Designing a small helical binder for a DUF3168 domain-containing protein

An exposed beta sheet poses an awkward chemical problem: it offers no deep pocket, and its greasy side chains lie among charged and polar ones. A binder has to cover the first kind while replacing the water around the second. Here the site is a set of strands and neighbouring loops on a DUF3168 domain-containing protein from Sphingomonas, and the binder is a 67-residue miniprotein that meets it with two helices.

Target sequence: MSASINTGVTNHDDITALRLRFLDAWDDLTPVIIPGADEADDEPATAYVVLNVFPNDEDRLTIGYQPDYEAKGIVWIDVYSPLADKDAAAWSLADRAASIFRDWRSDDGRIRCETASFRNGADEGKFMRLIVNLAYRARH

Starting binder sequence: RIKLLKRLLKNLKRNKKDMEEYLEEMEESGDEDDDDFAELIKSIAESMEEYIKRAEEELQKEIEKEQ

All structures and binding outcomes here are computed, and none has been measured. Each step makes replacements in the reference, the best design so far, and is compared with it. Replaced residues always belong to the binder.

At the outset, binder helix 1 runs from R7, near a target loop, to E25, which pairs with target R119. Helix 2 lays F37, L40, I41, I44 and M48 across the target surface around F54 and I74.

What does N15->Y/D18->Q/F37->M, spanning both helices, do to the starting design?

Prediction: It destabilizes the complex. Y15 keeps the hydrogen bond to target N52 and also reaches target W76 and D78. However, Q18 trades a salt bridge with target R129 for a hydrogen bond, M37 loses target I74, and binder R7 and N11 lose their hydrogen bonds. Gains at one position need not pay for losses elsewhere.

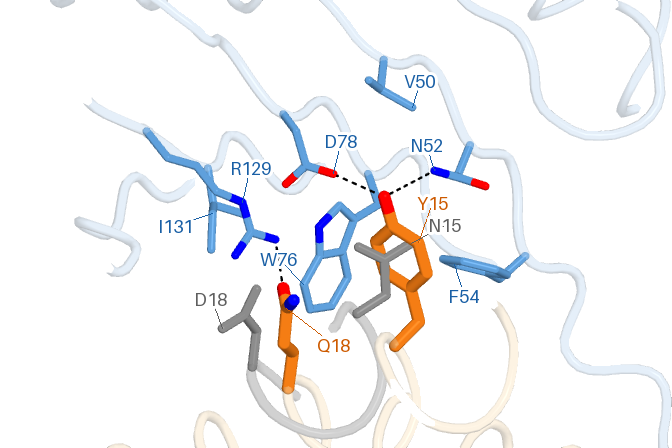
N15->Y/D18->Q near target N52, F54, W76, D78 and R129, with old side chains gray, new ones orange and target residues blue. Only one of the repeated predictions is pictured each time, with dashes for its possible hydrogen bonds; the text counts only contacts that most of the models share.

How does N15->Q fare, lengthening an amide on helix 1 by one carbon?

Prediction: Binding is greatly impaired, and the binder cannot be placed with confidence. N15 hydrogen-bonds to target N52 and rests against target F54. The longer arm may misplace the amide, though size alone is a poor explanation, since tyrosine was accommodated here.

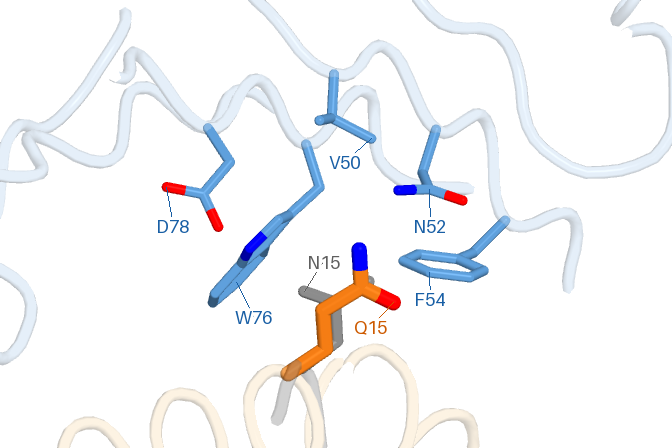
N15->Q beside target N52, F54 and W76.

What about D18->N, which keeps the shape of a helix 1 side chain and removes its charge?

Prediction: The complex is strongly destabilized, leaving no reliable model of it. D18 sits near the like-charged target D78 but forms a salt bridge with target R129. That attraction apparently outweighs the repulsion, although the design with neutral Q18 did still dock.

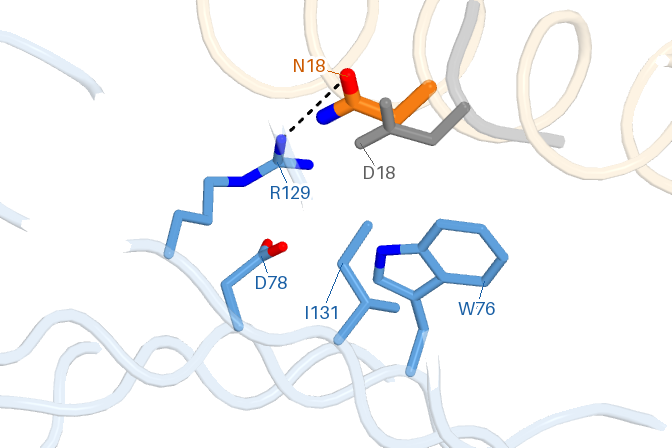
D18->N among target D78, R129 and I131.

Suppose the replacements are R14->K/N15->D in helix 1 and L40->P in helix 2?

Prediction: They severely impair binding, and the docking is uncertain. R14 had engaged target Y80, E124 and R129, which lysine may not manage. D15 would bring negative charge near target D78, and proline tends to break a helix. Any of these could be responsible.

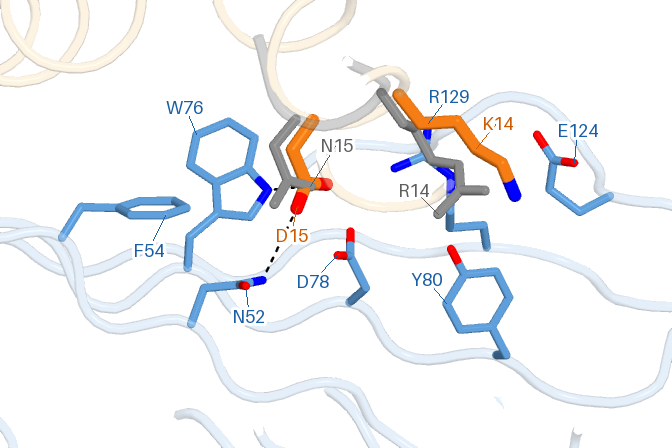
R14->K/N15->D with target N52, D78, Y80, E124 and R129.

What follows from K10->G/N11->S/E25->D, shortening side chains along helix 1?

Prediction: Binding is impaired. K10 only grazed target E124, and glycine has no lasting contact. S11 stays against target P35 but loses the hydrogen bond to target N52, while D25 keeps the salt bridge to target R119. Glycine's flexibility may also weaken the helix itself.

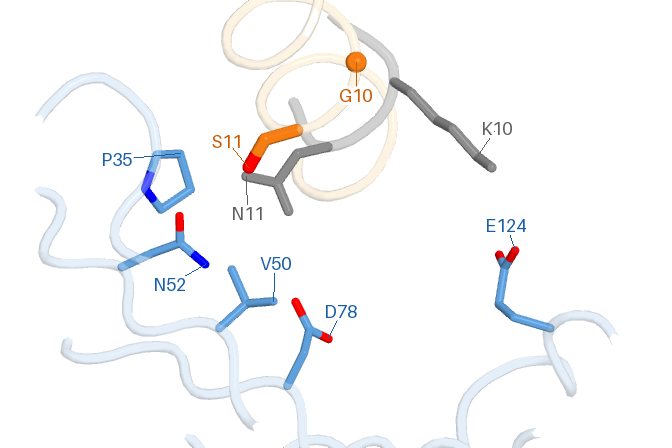
K10->G/N11->S near target P35, N52 and E124.

How does I41->L compare, exchanging one isomer for another in helix 2?

Prediction: It stabilizes the complex, and this design becomes the reference. Both side chains lie against target I74, so the contacts do not explain the gain. Leucine's greater preference for helices, or a better local fit, may contribute.

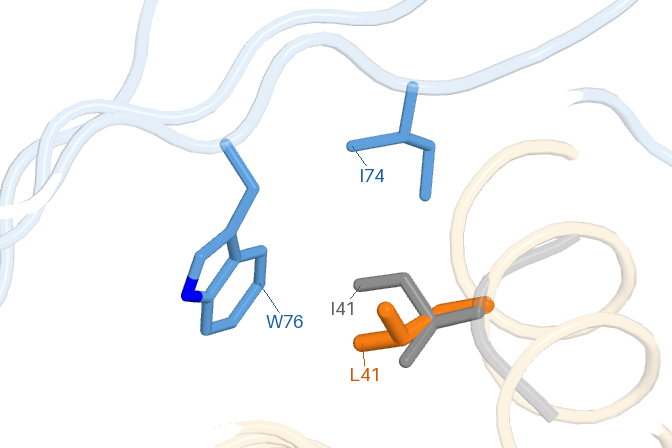
I41->L beside target I74 and W76.

What happens on helix 2 with L41->A/I44->V/Y51->F?

Prediction: The complex is greatly destabilized. A41 hardly reaches target I74, and V44 loses touch with target G73. F51 rests on target P55 but cannot make the hydrogen bond that Y51 makes to target D57 in the reference. Thinner hydrophobic packing is a plausible cause.

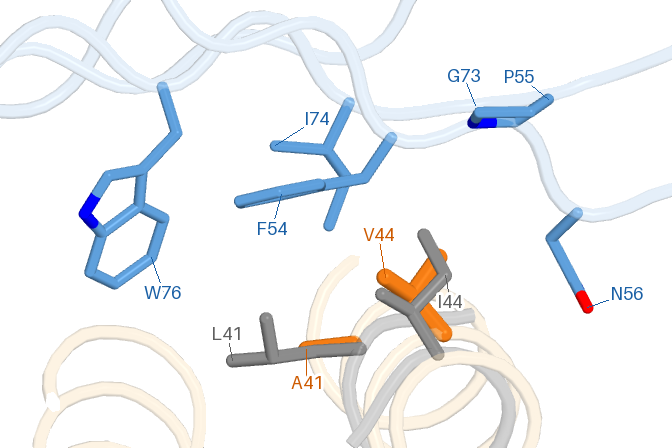
L41->A/I44->V over target F54, N56, G73 and I74.

And what of Y22->S/E25->W in helix 1, together with L40->T in helix 2?

Prediction: Binding suffers heavily, with no trustworthy arrangement of the two proteins. Y22 lay against target R119 and E25 paired with its charge; the new residues give up that ring and that acid. Threonine also offers less nonpolar surface than L40, which covered target N56, K72, G73 and I74.

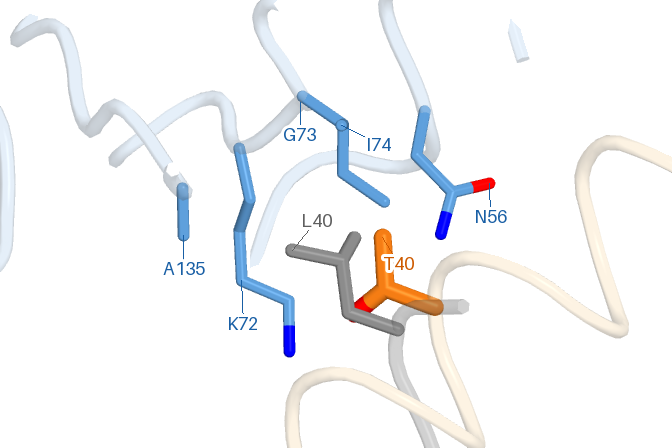
L40->T near target N56, K72, G73 and I74.

Where does L41->N/I44->E, a polar pair on helix 2, leave the design?

Prediction: It sharply destabilizes the complex, and the binder's position is unresolved. L41 and I44 both covered target I74, and I44 also met target F54. An amide and an acid would probably shed water there without finding enough polar partners.

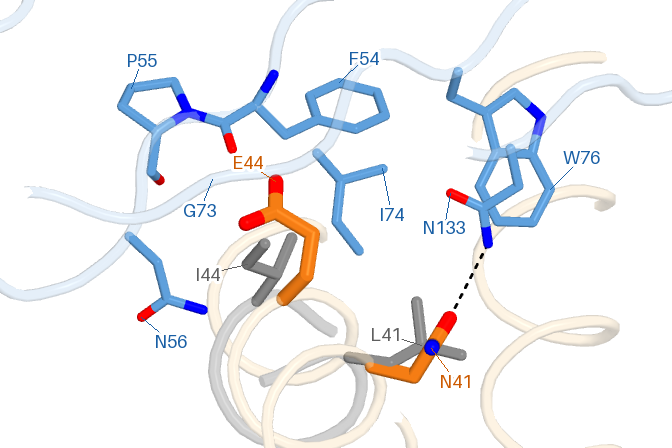
L41->N/I44->E facing target F54, N56 and I74.

What is the effect of N15->L/Y22->E in helix 1 with I44->V in helix 2?

Prediction: Binding is strongly impaired. E22 gains hydrogen bonds to target S117 and N133, but L15 touches target W76 in place of N52 and F54. V44 again misses target G73, and binder N11 loses its hold on target P35 and N52. These losses may outweigh the new bonds.

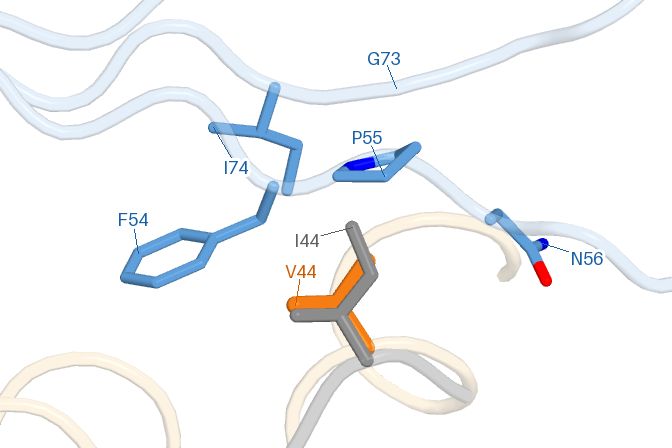
I44->V beside target F54, N56, G73 and I74.

How does helix 2 respond to L41->E/I44->Q/Y51->Q?

Prediction: The complex is far less stable, and its geometry is in doubt. The original residues covered target F54 and I74 and hydrogen-bonded to target D57. Swapping which position carries the acid does not help, suggesting that this patch prefers hydrocarbon.

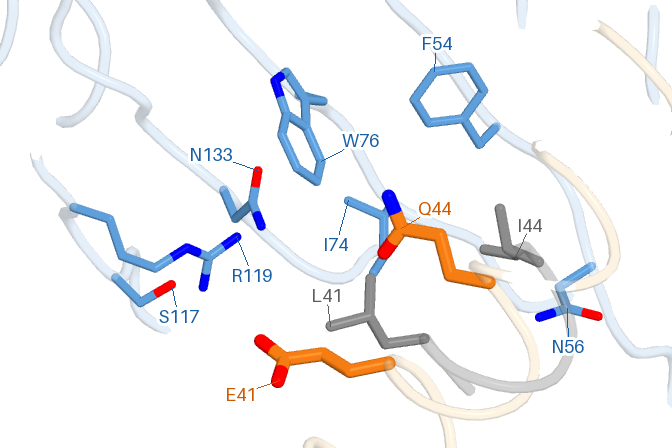
L41->E/I44->Q near target F54, I74 and W76.

What comes of R14->N/E21->W on helix 1?

Prediction: The pair greatly impairs binding. N14 has no persistent contact, whereas R14 hydrogen-bonded to target Y80, paired with target E124 and lay along target R129. Position 21 merely goes from brushing target R119 to brushing target N120, so the lost arginine is the likelier cause.

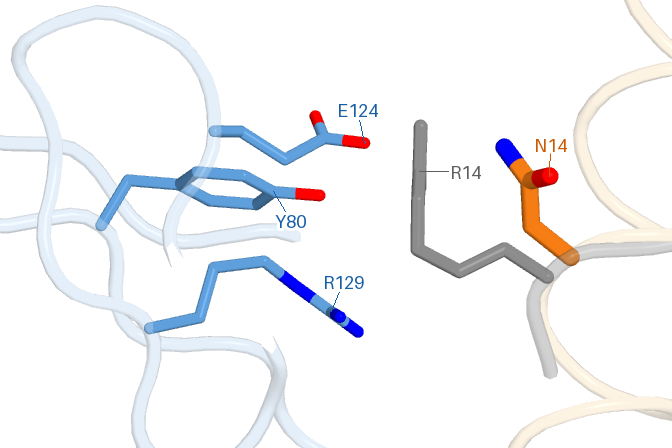
R14->N with target Y80, E124 and R129.

What does L4->K/F37->Y do, with one replacement in each helix?

Prediction: It improves binding, giving a new reference. Y37 keeps the ring against target I74 and A135 and adds a hydrogen bond to target N133. L4 scarcely met target D38, and K4 has no stable contact in this model. Binder L41 now reaches target W76, and binder K3 bonds to the backbone of target D41. The hydroxyl is an appealing explanation, but it is not tested alone.

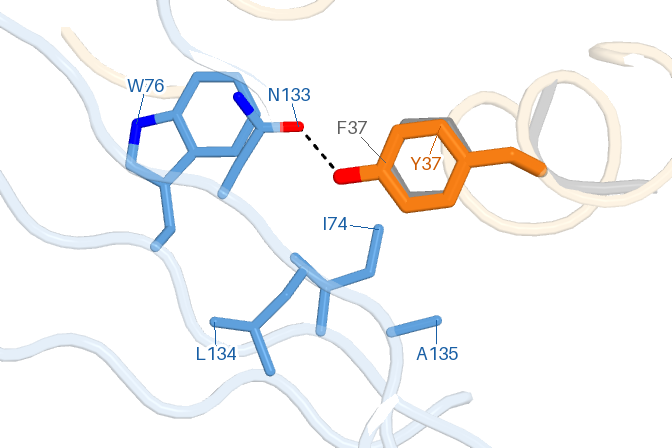
F37->Y beside target I74, N133 and A135.

How about N11->M/E21->W in helix 1, combined with L40->D in helix 2?

Prediction: They badly destabilize the complex, and no dependable binding mode emerges. Methionine cannot replicate N11's hydrogen bond to target N52, while E21 had little contact to lose. Aspartate puts a charge where L40 covered target G73 and I74, and nearby target K72 evidently does not rescue the combination.

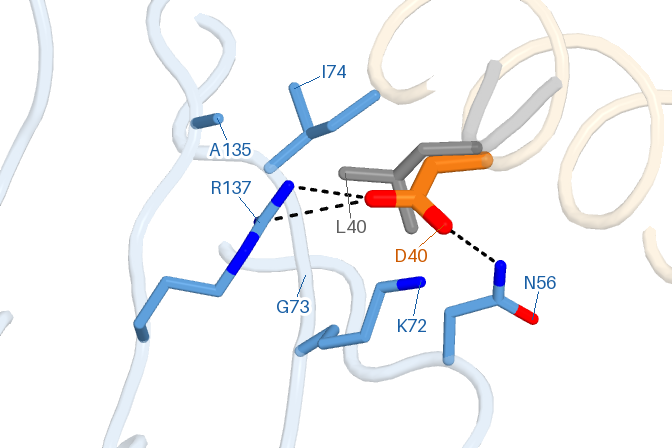
L40->D near target N56, K72, G73 and I74.

What does N11->S do by itself?

Prediction: Binding is essentially unchanged, and the reference stays. Serine still touches target P35, while the hydrogen bond to target N52 disappears, as does binder K3's backbone bond. Those bonds seem dispensable here, hinting that K10->G or E25->D caused the earlier loss, though the reference has since changed.

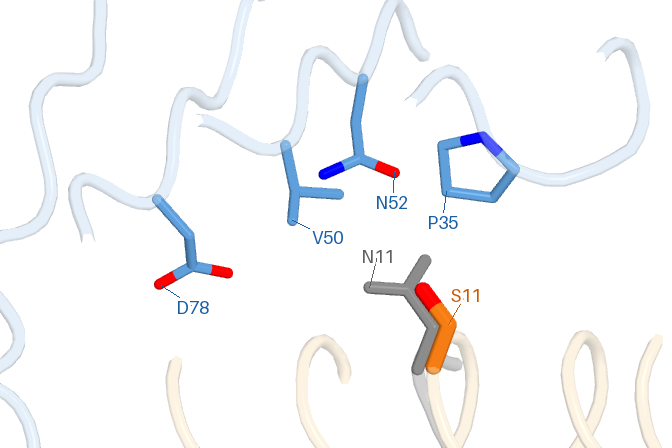
N11->S near target P35 and N52.

What results from E25->D/L40->F/I44->L, which preserves each residue's chemical class?

Prediction: Binding is heavily impaired, and the binder finds no convincing placement. D25 reached target R119 earlier, so suspicion falls on helix 2. L40 and I44 fit over target N56, G73 and I74, where a bulkier ring or different branching may sit poorly.

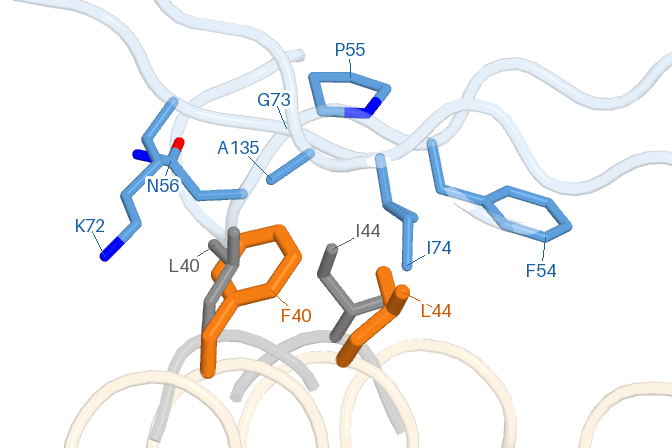
L40->F/I44->L over target F54, N56, G73 and I74.

How does the complex respond to R7->Y/N15->V in helix 1 and M48->I in helix 2?

Prediction: It is stabilized, and all three replacements are kept. Y7 exchanges a hydrogen bond to the backbone of target A40 for packing on target I33 and P35. V15 gives up target N52 but touches target F54 and W76, while I48 keeps methionine's contact with target F54. Binder K3's backbone bond is lost. Added nonpolar contact may explain the gain, though no single replacement can be credited.

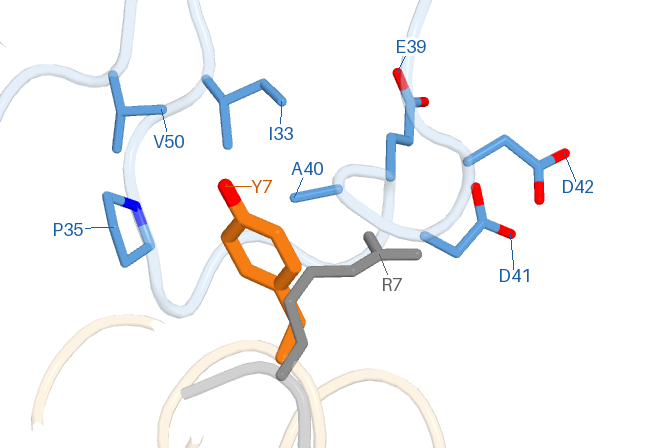
R7->Y by the target loop containing I33, P35 and A40.

That design is the best overall. It carries L4->K/R7->Y/N15->V/F37->Y/I41->L/M48->I and is predicted to bind far better than the start, with a confidently modelled interface. In its final model, binder K3, K4 and K10 also form salt bridges with target D42, D38 and E124, respectively.

Final binder sequence: RIKKLKYLLKNLKRVKKDMEEYLEEMEESGDEDDDDYAELLKSIAESIEEYIKRAEEELQKEIEKEQ

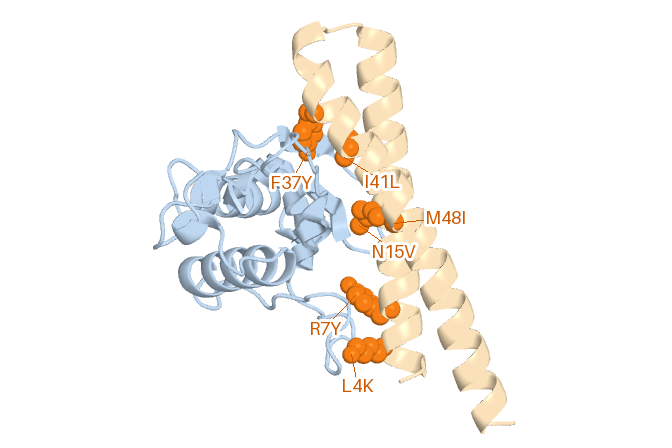
The final complex, with the target pale blue, the binder pale orange and side chains that differ from the start as orange spheres.

The predictions favor a closely fitted hydrophobic patch over target F54, I74 and W76, supplied by binder L40, L41, I44 and I48 on helix 2 and V15 and M19 on helix 1. Around it, they favor tyrosine at binder position 7 against the target's I33 and P35, and at position 37 within reach of target N133, although both arrived alongside other replacements.

They also favor keeping the charged partners: binder R14 for target Y80 and E124, binder D18 for target R129, and binder E25 with Y22 for target R119. Binder position 11 accepts either asparagine or serine. The changes to avoid, judging mostly from combined replacements, are polar or smaller residues at binder positions 40, 41 and 44, glycine or proline within the helices, glutamine at 15, and loss of the charge at 14 or 18.